What stands out on the face of this target that the binder covers? A histidine on one of its helices, a side chain that is part aromatic ring and part polar, so it can be packed against and hydrogen bonded at once. The target is a UspA domain-containing protein from Desulfovibrionaceae, and the sequence shown may be one domain of it. Proteins of this family are known for helping bacteria through stress.

How far can the answers here be trusted? Structures and outcomes alike are computed, and no experiment stands behind them.

What are the two chains? The target reads: MEIKRILLPVDGSKSSLTAAGEAASLANIFTADVLLVHCNEVFPNLKQHLDYAREVAKLSNEILGPARDILQDHNIRYVERVVDGSPAEEIAELARREKCDLIVMSSRGRTVLEGLLLGSVTQRVLKLAPCRVLVIPAGS
The binder, an 89-residue minibinder, starts as: MRLEVEIRMPNDPDDLDPEAYLARSGLDPDDPDYKEELQKAIIALLIAAFLYDDEYLERSDDPELRERFRRRFREVIERLEELEDEADQ

Co-folded model of the target and the binder:
């Protein structure tokens, strides 16, 4: 098994940062690159395009920043991506297009439903993914 | 607006060129959608610039490179404002 590119989706949750730590460890083991991605579902209601760009960047940085810090602390080569759209579909499409070998994600995200083992995004990624998916338990 | 932003800064601020990006994507300047796609490319560039200015350029040890990037970002902002003014006419 050769892992050259890991897709790491994050959503600002604590569990996604746990997954970021595991992705960084694996990237070190395999000398792999990480594609750090956030799928932005929050759209500021701003008419000025410059103000829109600033607000999107602010929101995205709040979510990406902690994961970026983890990757930097491990000296991982990474590229960041922000996409608009439905998370599971965008994650799967990015993995296919960027030829990722592994998706690393938490079992749950920001929206946690009591009693569920897997969040809805994670369940759908498992159905759509073009590559292996490593699911990191959300504090089991 | 549907956006995809890659946050990867080139080593040379002159490589921040939204028109060249569209040309590499195969979009002809005569395409009726060209102005809209150019606006999207500029907005994506500005999102990337705001993210990197906060994390990368503030910590750079090369103040000349920092000023060159900031000047290029200002040029890109002015280009967006021009496109918005043309759309209002």
């Amino acid at each position: 098994m050769e892992i050259k590119r890991i897709l790491l989706p994050v959503d600002g949750s604590k569990s996604s940062l746990t997954a970021a730590g595991e992705a960084a460890s694996l990237a070190n083991i395999f000398t792999a690159d990480v594609l750090l991605v956030h799928c932005n579902e929050v759209f500021p209601n701003l008419k000025q395009h410059l103000d829109y760009a600033r607000e999107v960047a602010k929101l995205s940085n709040e979510i990406l920043g902690p994961a970026r810090d983890i990757l930097q602390d491990h000296n991982i080569r990474y590229v960041e991506r922000v996409v608009d759209g439905s998370p599971a579909e965008e994650i799967a499409e990015l993995a296919r297009r960027e030829k990722c070998d592994l998706i690393v994600m938490s079992s749950r995200g920001r929206t946690v439903l009591e009693g569920l083992l897997l969040g809805s995004v994670t369940q759908r990624v498992l159905k759509l993914a073009p590559c292996r998916v490593l699911v990191i338990p959300a504090g089991s | 607006m549907r956006l995809e932003v890659e946050i990867r800064m080139p080593n040379d601020p002159d490589d921040l060129d939204p028109e060249a990006y569209l040309a590499r994507s195969g979009l002809d300047p005569d395409d009726p959608d060209y102005k809209e796609e150019l606006q999207k490319a500029i907005i994506a560039l500005l999102i990337a610039a705001f993210l990197y200015d906060d994390e990368y350029l503030e910590r750079s040890d090369d103040p000349e490179l920092r000023e060159r990037f900031r000047r290029r970002f200002r040029e890109v902002i002015e280009r967006l404002e021009e496109l918005e003014d043309e759309a209002d006419q």

How does the starting design sit on the target? The histidine is the target's H49, and the binder's I43, L80 and E84 all meet it. Binder helix 2 lies along the target helix that runs from H49 past N61, with I47, F50 and L51 packed on it. The binder's N-terminal loop runs beside the target strand holding E80, R81 and V82, pairing backbone to backbone, while its acids E4 and E6 face target arginines. This design is the first reference.

What consequence does E6L, in the binder's N-terminal loop, have for the binding of the binder to the target? Predicted binding becomes weaker. In the reference, E6 packs on the target's R81 and forms a salt bridge with it. The modelled position of L6 is too uncertain to give new contacts. Leucine carries no charge, so losing the partner for R81 is a likely reason. The reference stays as it is.

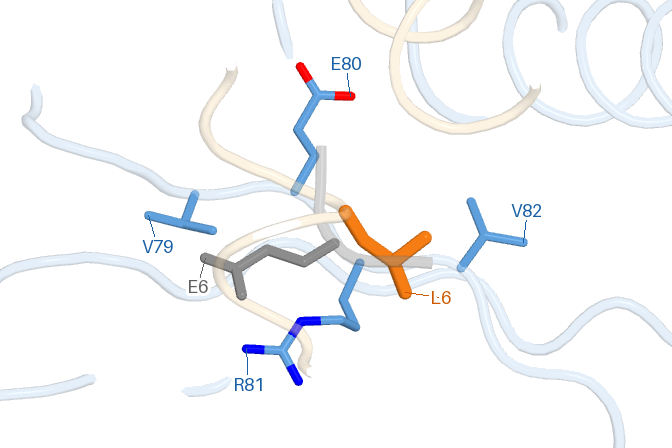
Close-up of E6L laid onto the earlier design's pose, with the old side chain in gray, the new one in orange and target residues V79, E80, R81 and V82 in blue. Dashes in these pictures mark polar contacts in a single prediction; only those that persist from model to model count as bonds in the text.

Does L3V, a substitution near the start of the same loop, leave the binding affinity of the binder intact? Yes, predicted affinity is about the same. L3 packs on the target's Y52 and hydrogen bonds to D84 through its own backbone. Contacts for V3 cannot be read with confidence. Valine is smaller but still greasy, and a backbone bond does not require a particular side chain, which may be why little changes. The reference is kept.

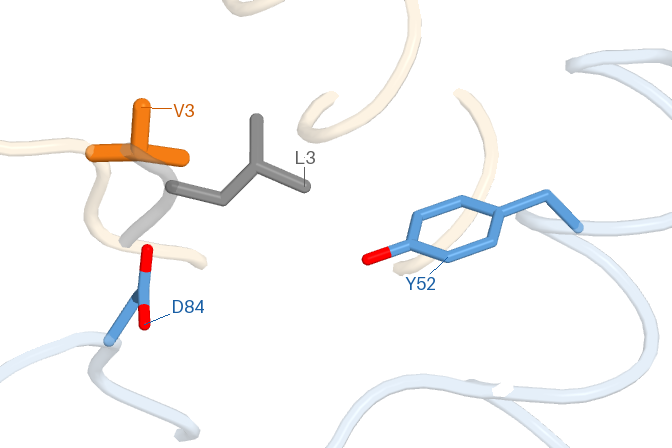
Close-up of L3V, with target residues Y52 and D84 drawn.

Gain, loss or no change from L80I, on binder helix 3? No change to speak of, by prediction. L80 packs on H49 of the target, and what I80 touches is left unsettled by the model. The two side chains are equally greasy and equal in size, so a similar result is plausible. The starting design remains the reference.

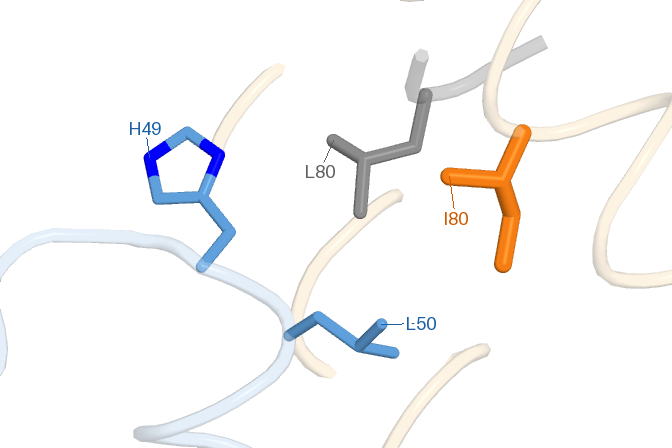
Close-up of L80I, with target residues H49 and L50 drawn.

Report the expected binding outcome of V5Y, in the binder's N-terminal loop, relative to the reference. It is likely impaired. V5 pairs backbone to backbone with the target's V82, and its side chain has no listed contact of its own. Y5 has no dependable placement. Tyrosine is much bulkier than valine, and that bulk may disturb the pairing. The substitution is not carried forward.

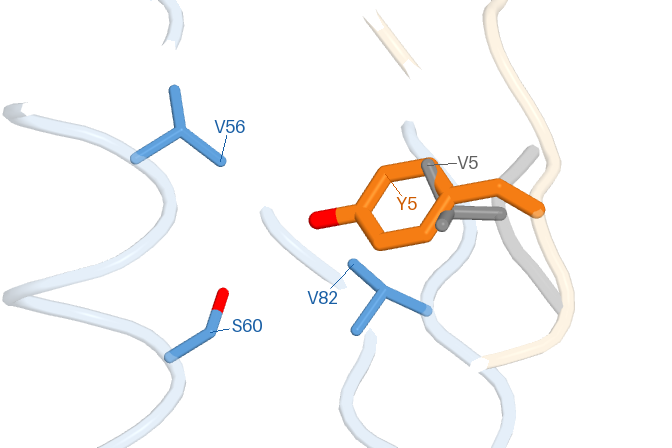
Close-up of V5Y, with target residues V56, S60 and V82 drawn.

Say whether E6W, a second substitution at binder position 6, raises binding. It doesn't; the prediction is that it lowers it. The contact at stake is again the salt bridge between E6 and the target's R81. W6 cannot be placed reliably. Tryptophan offers a large aromatic surface but no negative charge, and the missing charge is the inference that also fits E6L. E6 stays in the reference.

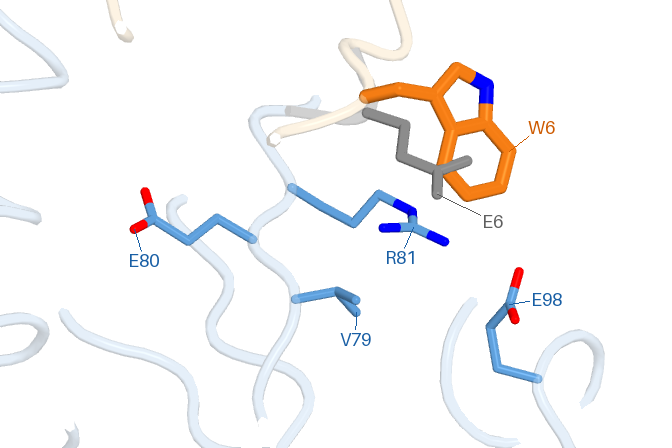
Close-up of E6W, with target residues V79, E80, R81 and E98 drawn.

Does the I43L candidate, changed on binder helix 2, outperform the reference at binding? No, it is predicted to underperform. I43 packs on the target's H49, and the contacts of L43 are not resolved. Isoleucine and leucine match in size and greasiness and differ only in where they branch, so shape may matter here, though the contacts do not show how. I43 is retained.

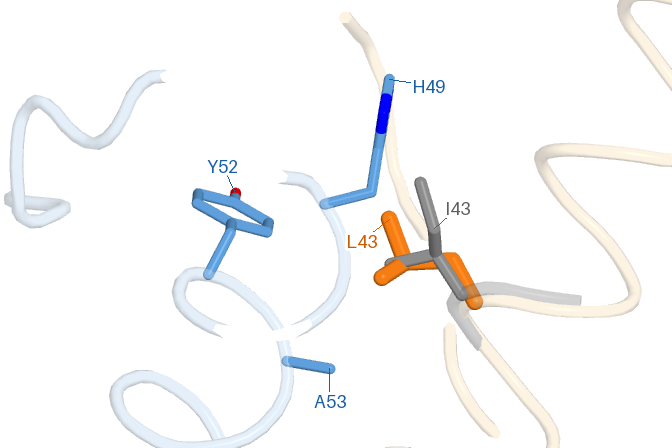
Close-up of I43L, with target residues H49, Y52 and A53 drawn.

What consequence does V5R, back in the N-terminal loop, have for the binding of the binder to the target? Predicted binding becomes weaker. The backbone pairing of V5 with the target's V82 is the contact in question, and the model gives no trustworthy position for R5. Arginine, like tyrosine at this position, is far larger than valine, so bulk is a reason that fits both candidates. V5 remains.

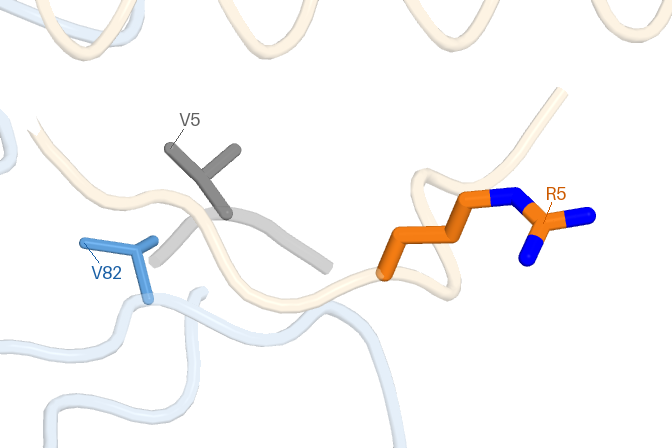
Close-up of V5R laid onto the earlier design's pose, with target residue V82 drawn.

Does I7D, two residues further along the loop, leave the binding affinity of the binder intact? No, predicted affinity drops. I7 pairs with the target's E80 through the backbone and also packs on it. D7 has no contacts that can be read with confidence. Aspartate would bring a negative charge close to the negative E80, and repulsion between them is a likely cause. The reference does not change.

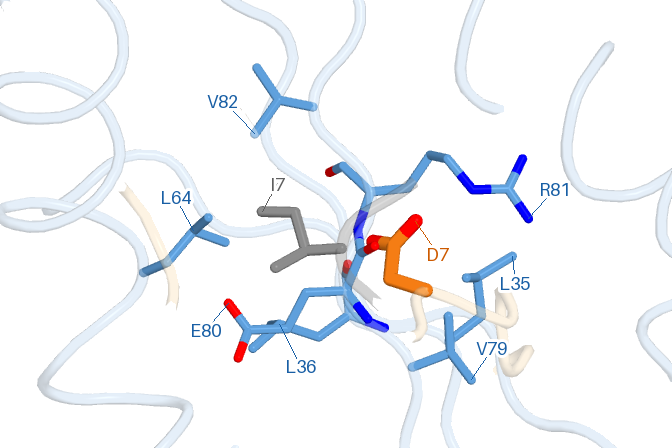
Close-up of I7D laid onto the earlier design's pose, with target residues L35, L36, L64, V79, E80, R81 and V82 drawn.

Gain, loss or no change from L46Y, on binder helix 2? A loss, according to the prediction. L46 makes only slight contact with the target's L50 and A53, and the modelled complex leaves the new contacts of Y46 unclear. Tyrosine is larger than leucine, and there may not be room for it in this part of the interface. L46 is kept.

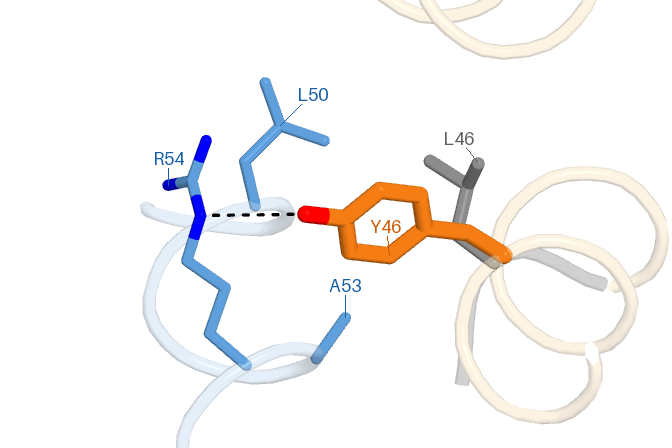
Close-up of L46Y, with target residues L50, A53 and R54 drawn.

Report the expected binding outcome of I47L, the neighboring position on helix 2, relative to the reference. It is likely impaired. I47 packs on the target's A53, V56 and A57, a greasy stretch of helix. No firm contacts are available for L47. The swap keeps size and greasiness, so only the shape of the side chain is left as a possible reason, and the contacts do not confirm it. I47 stays.

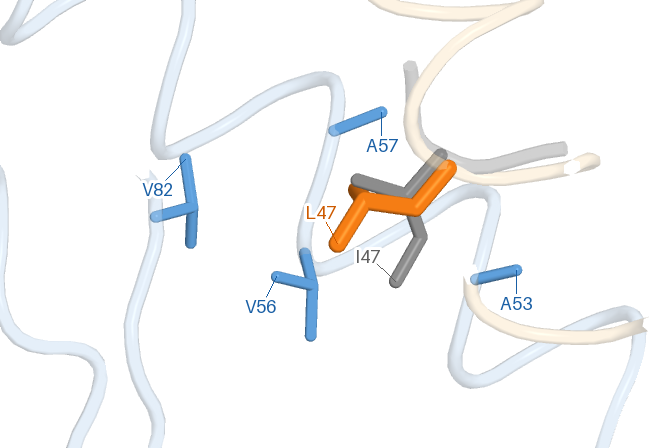
Close-up of I47L, with target residues A53, V56, A57 and V82 drawn.

Say whether L46F, another aromatic substitution at binder position 46, raises binding. It doesn't; it is predicted to lower it. The starting point is the same light touch of L46 on the target's L50 and A53, and F46 is not confidently positioned. Phenylalanine lacks tyrosine's hydroxyl but shares its large ring, so size is the inference that covers both. The reference still has L46.

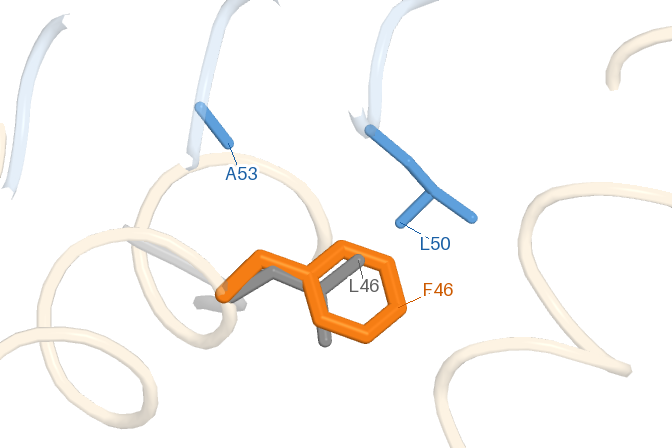
Close-up of L46F, with target residues L50 and A53 drawn.

Does the I7V candidate, in the N-terminal loop, outperform the reference at binding? No, the two are predicted to perform about alike. Here the new contacts are clear: V7 keeps both the backbone pairing with the target's E80 and the packing on it. Valine is slightly smaller than isoleucine but just as uncharged, which fits the even result. I7 remains in the reference.

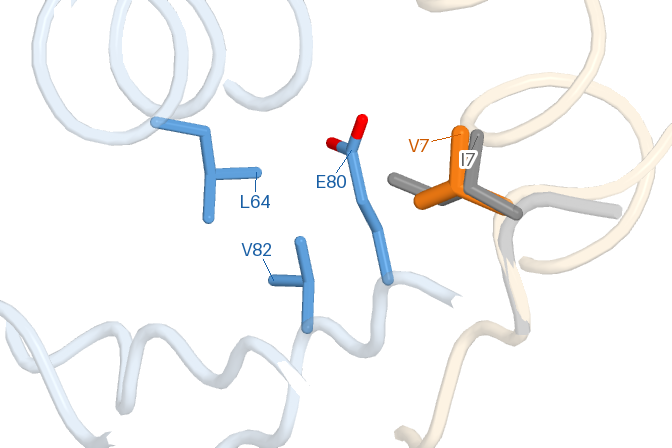
Close-up of I7V, with target residues L64, E80 and V82 drawn.

What consequence does F50V, on binder helix 2, have for the binding of the binder to the target? Predicted binding becomes weaker. F50 packs on the target's L50, A53 and R54, while V50 yields no confident contacts. Valine is much smaller and has no ring, so it probably covers less of this surface. F50 is retained.

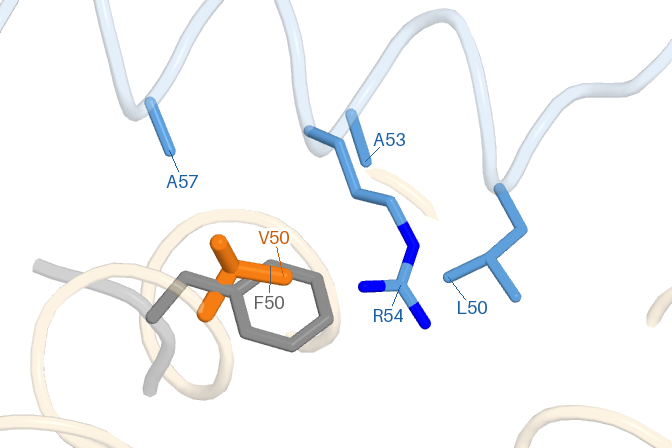
Close-up of F50V, with target residues L50, A53, R54 and A57 drawn.

Does L51M, one residue along the same helix, leave the binding affinity of the binder intact? No, predicted affinity increases, and by a large margin. L51 packs on the target's A57 and N61. M51 keeps both and adds S60 and V82. Methionine's side chain is long, flexible and greasy, which may let it reach more of this pocket. L51M is carried forward, and the design containing it becomes the reference.

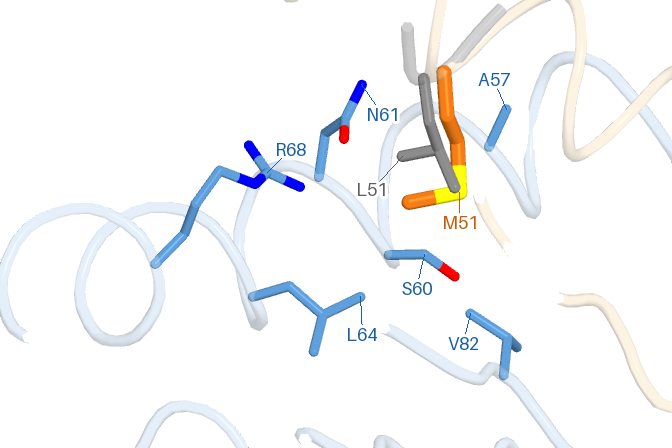
Close-up of L51M, with target residues A57, S60, N61, L64, R68 and V82 drawn.

Gain, loss or no change from L80R, on binder helix 3, now made alongside M51? A large loss, by prediction. L80 packs on the target's H49, and the model does not settle where R80 goes. Arginine is charged and longer, so it is likely a poor replacement for a greasy contact, whereas L80I, tried earlier, keeps that character. L80 stays.

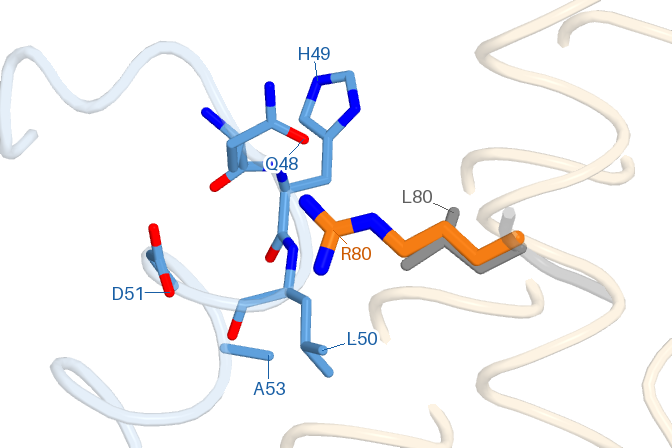
Close-up of L80R laid onto the earlier design's pose, with target residues Q48, H49, L50, D51 and A53 drawn.

Report the expected binding outcome of D54E, on binder helix 2, relative to the reference. It is likely improved. D54 is only marginally in contact with the target's N61, and E54 forms a hydrogen bond with it. Glutamate has the same charge as aspartate but a longer side chain, so added reach is the probable reason. The reference now carries L51M and D54E.

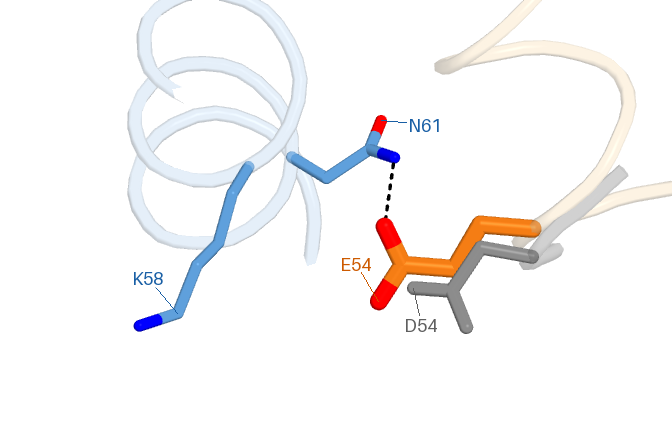
Close-up of D54E, with target residues K58 and N61 drawn.

Say whether E55S, at the next position on the helix, raises binding. It does, according to the prediction. E55 packs on the target's N61 and R68 and has a salt bridge with R68. S55 gives up that salt bridge but hydrogen bonds to both residues, and the binder's Y56 now packs on R68 as well. The smaller serine may make room for Y56, which could offset the lost charge pair. E55S joins L51M and D54E in the reference.

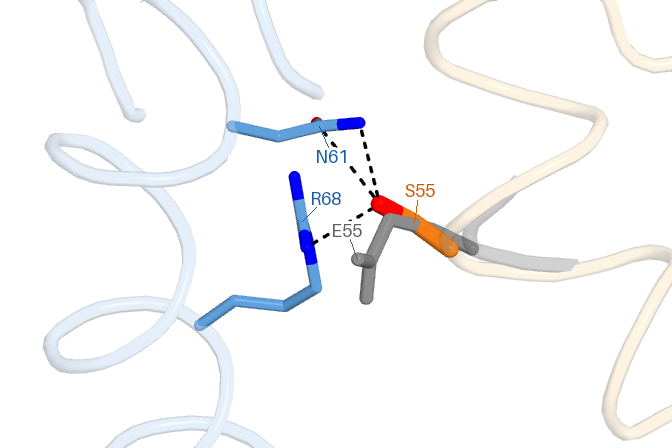
Close-up of E55S, with target residues N61 and R68 drawn.

Does the M51L candidate, which puts the original leucine back on helix 2, outperform the reference at binding? No, it is predicted to underperform badly. M51 packs on the target's A57, S60, N61 and V82, and its backbone hydrogen bonds to N61. L51 packs on N61 alone, although the binder's L80 gains packing on H49. Leucine's shorter reach is a likely reason, in line with the earlier L51M result. M51 is kept.

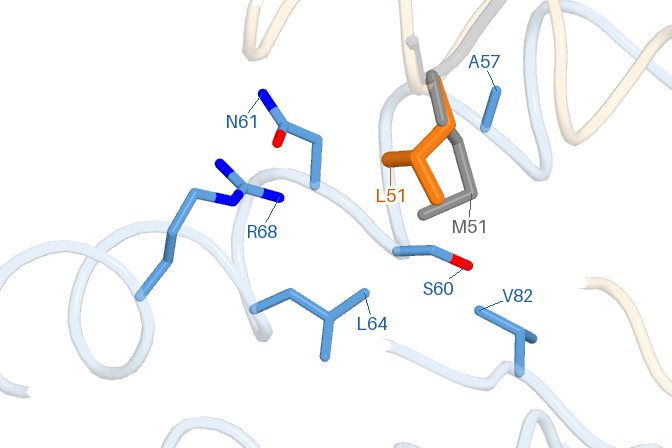
Close-up of M51L, with target residues A57, S60, N61, L64, R68 and V82 drawn.

What consequence does E4R, in the N-terminal loop, have for the binding of the binder to the target? Predicted binding becomes much weaker. In the reference, E4 hydrogen bonds to the target's D84 through its backbone, and in the starting design its side chain also forms salt bridges with R81 and R97. R4 has no reliable placement. A positive charge near those arginines would be expected to repel them. The reference stands.

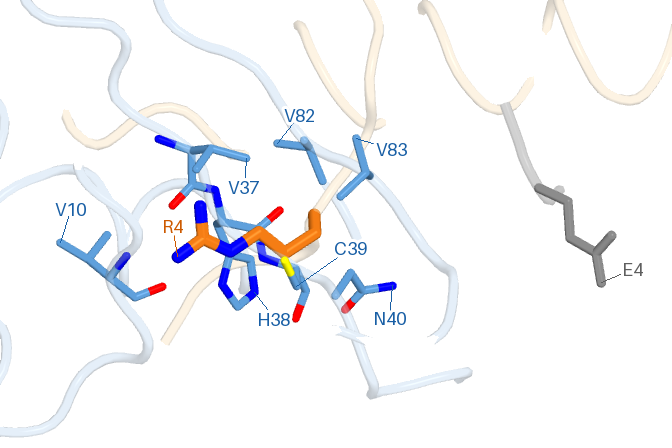
Close-up of E4R laid onto the earlier design's pose, with target residues V10, V37, H38, C39, N40, V82 and V83 drawn.

Which design is the overall best? The one carrying L51M, D54E and E55S, predicted to bind far better than the starting design. Its sequence is: MRLEVEIRMPNDPDDLDPEAYLARSGLDPDDPDYKEELQKAIIALLIAAFMYDESYLERSDDPELRERFRRRFREVIERLEELEDEADQ

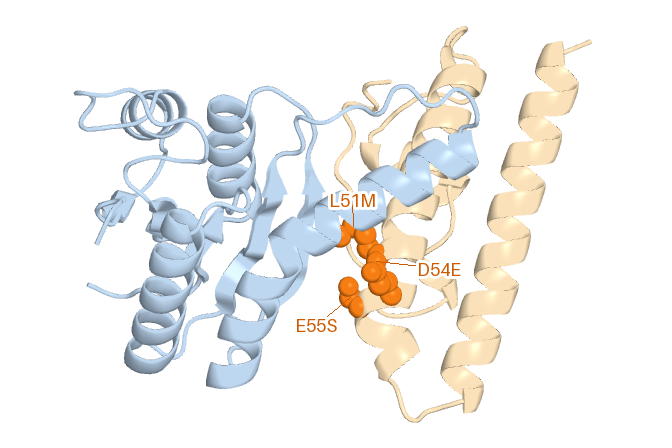
The whole final complex, with the target in pale blue, the binder in pale orange and the side chains that differ from the start as orange spheres.

What does this target want from a binder? Along its helix from H49 to N61, the predictions favor a greasy, well-fitted face. Isoleucine does better than leucine at binder positions 43 and 47, phenylalanine better than valine at 50, and leucine better than either aromatic tried at 46. At 80, leucine and isoleucine are about equal, while arginine is strongly disfavored.

Where do the gains come from? From the far end of binder helix 2. Methionine at 51 has the firmest support, since adding it helps greatly and removing it hurts greatly. Glutamate at 54, bonded to N61, and serine at 55, bonded to N61 and R68, each help when added, but neither is tested by reversal. The result at 55 also warns that a salt bridge is not always the best use of a position.

And the strand side? The predictions favor acids at binder positions 4 and 6, facing R81 and R97: arginine at 4 and uncharged side chains at 6 all do worse. Position 5 favors small valine over bulky tyrosine or arginine. Position 3 accepts leucine or valine, and position 7 accepts isoleucine or valine but not aspartate. One doubt remains: the substitutions at 3, 5, 6 and 7 are all tried on the starting design, where V5 pairs with V82. In the final model I7 takes that place, so these loop preferences may not carry over unchanged.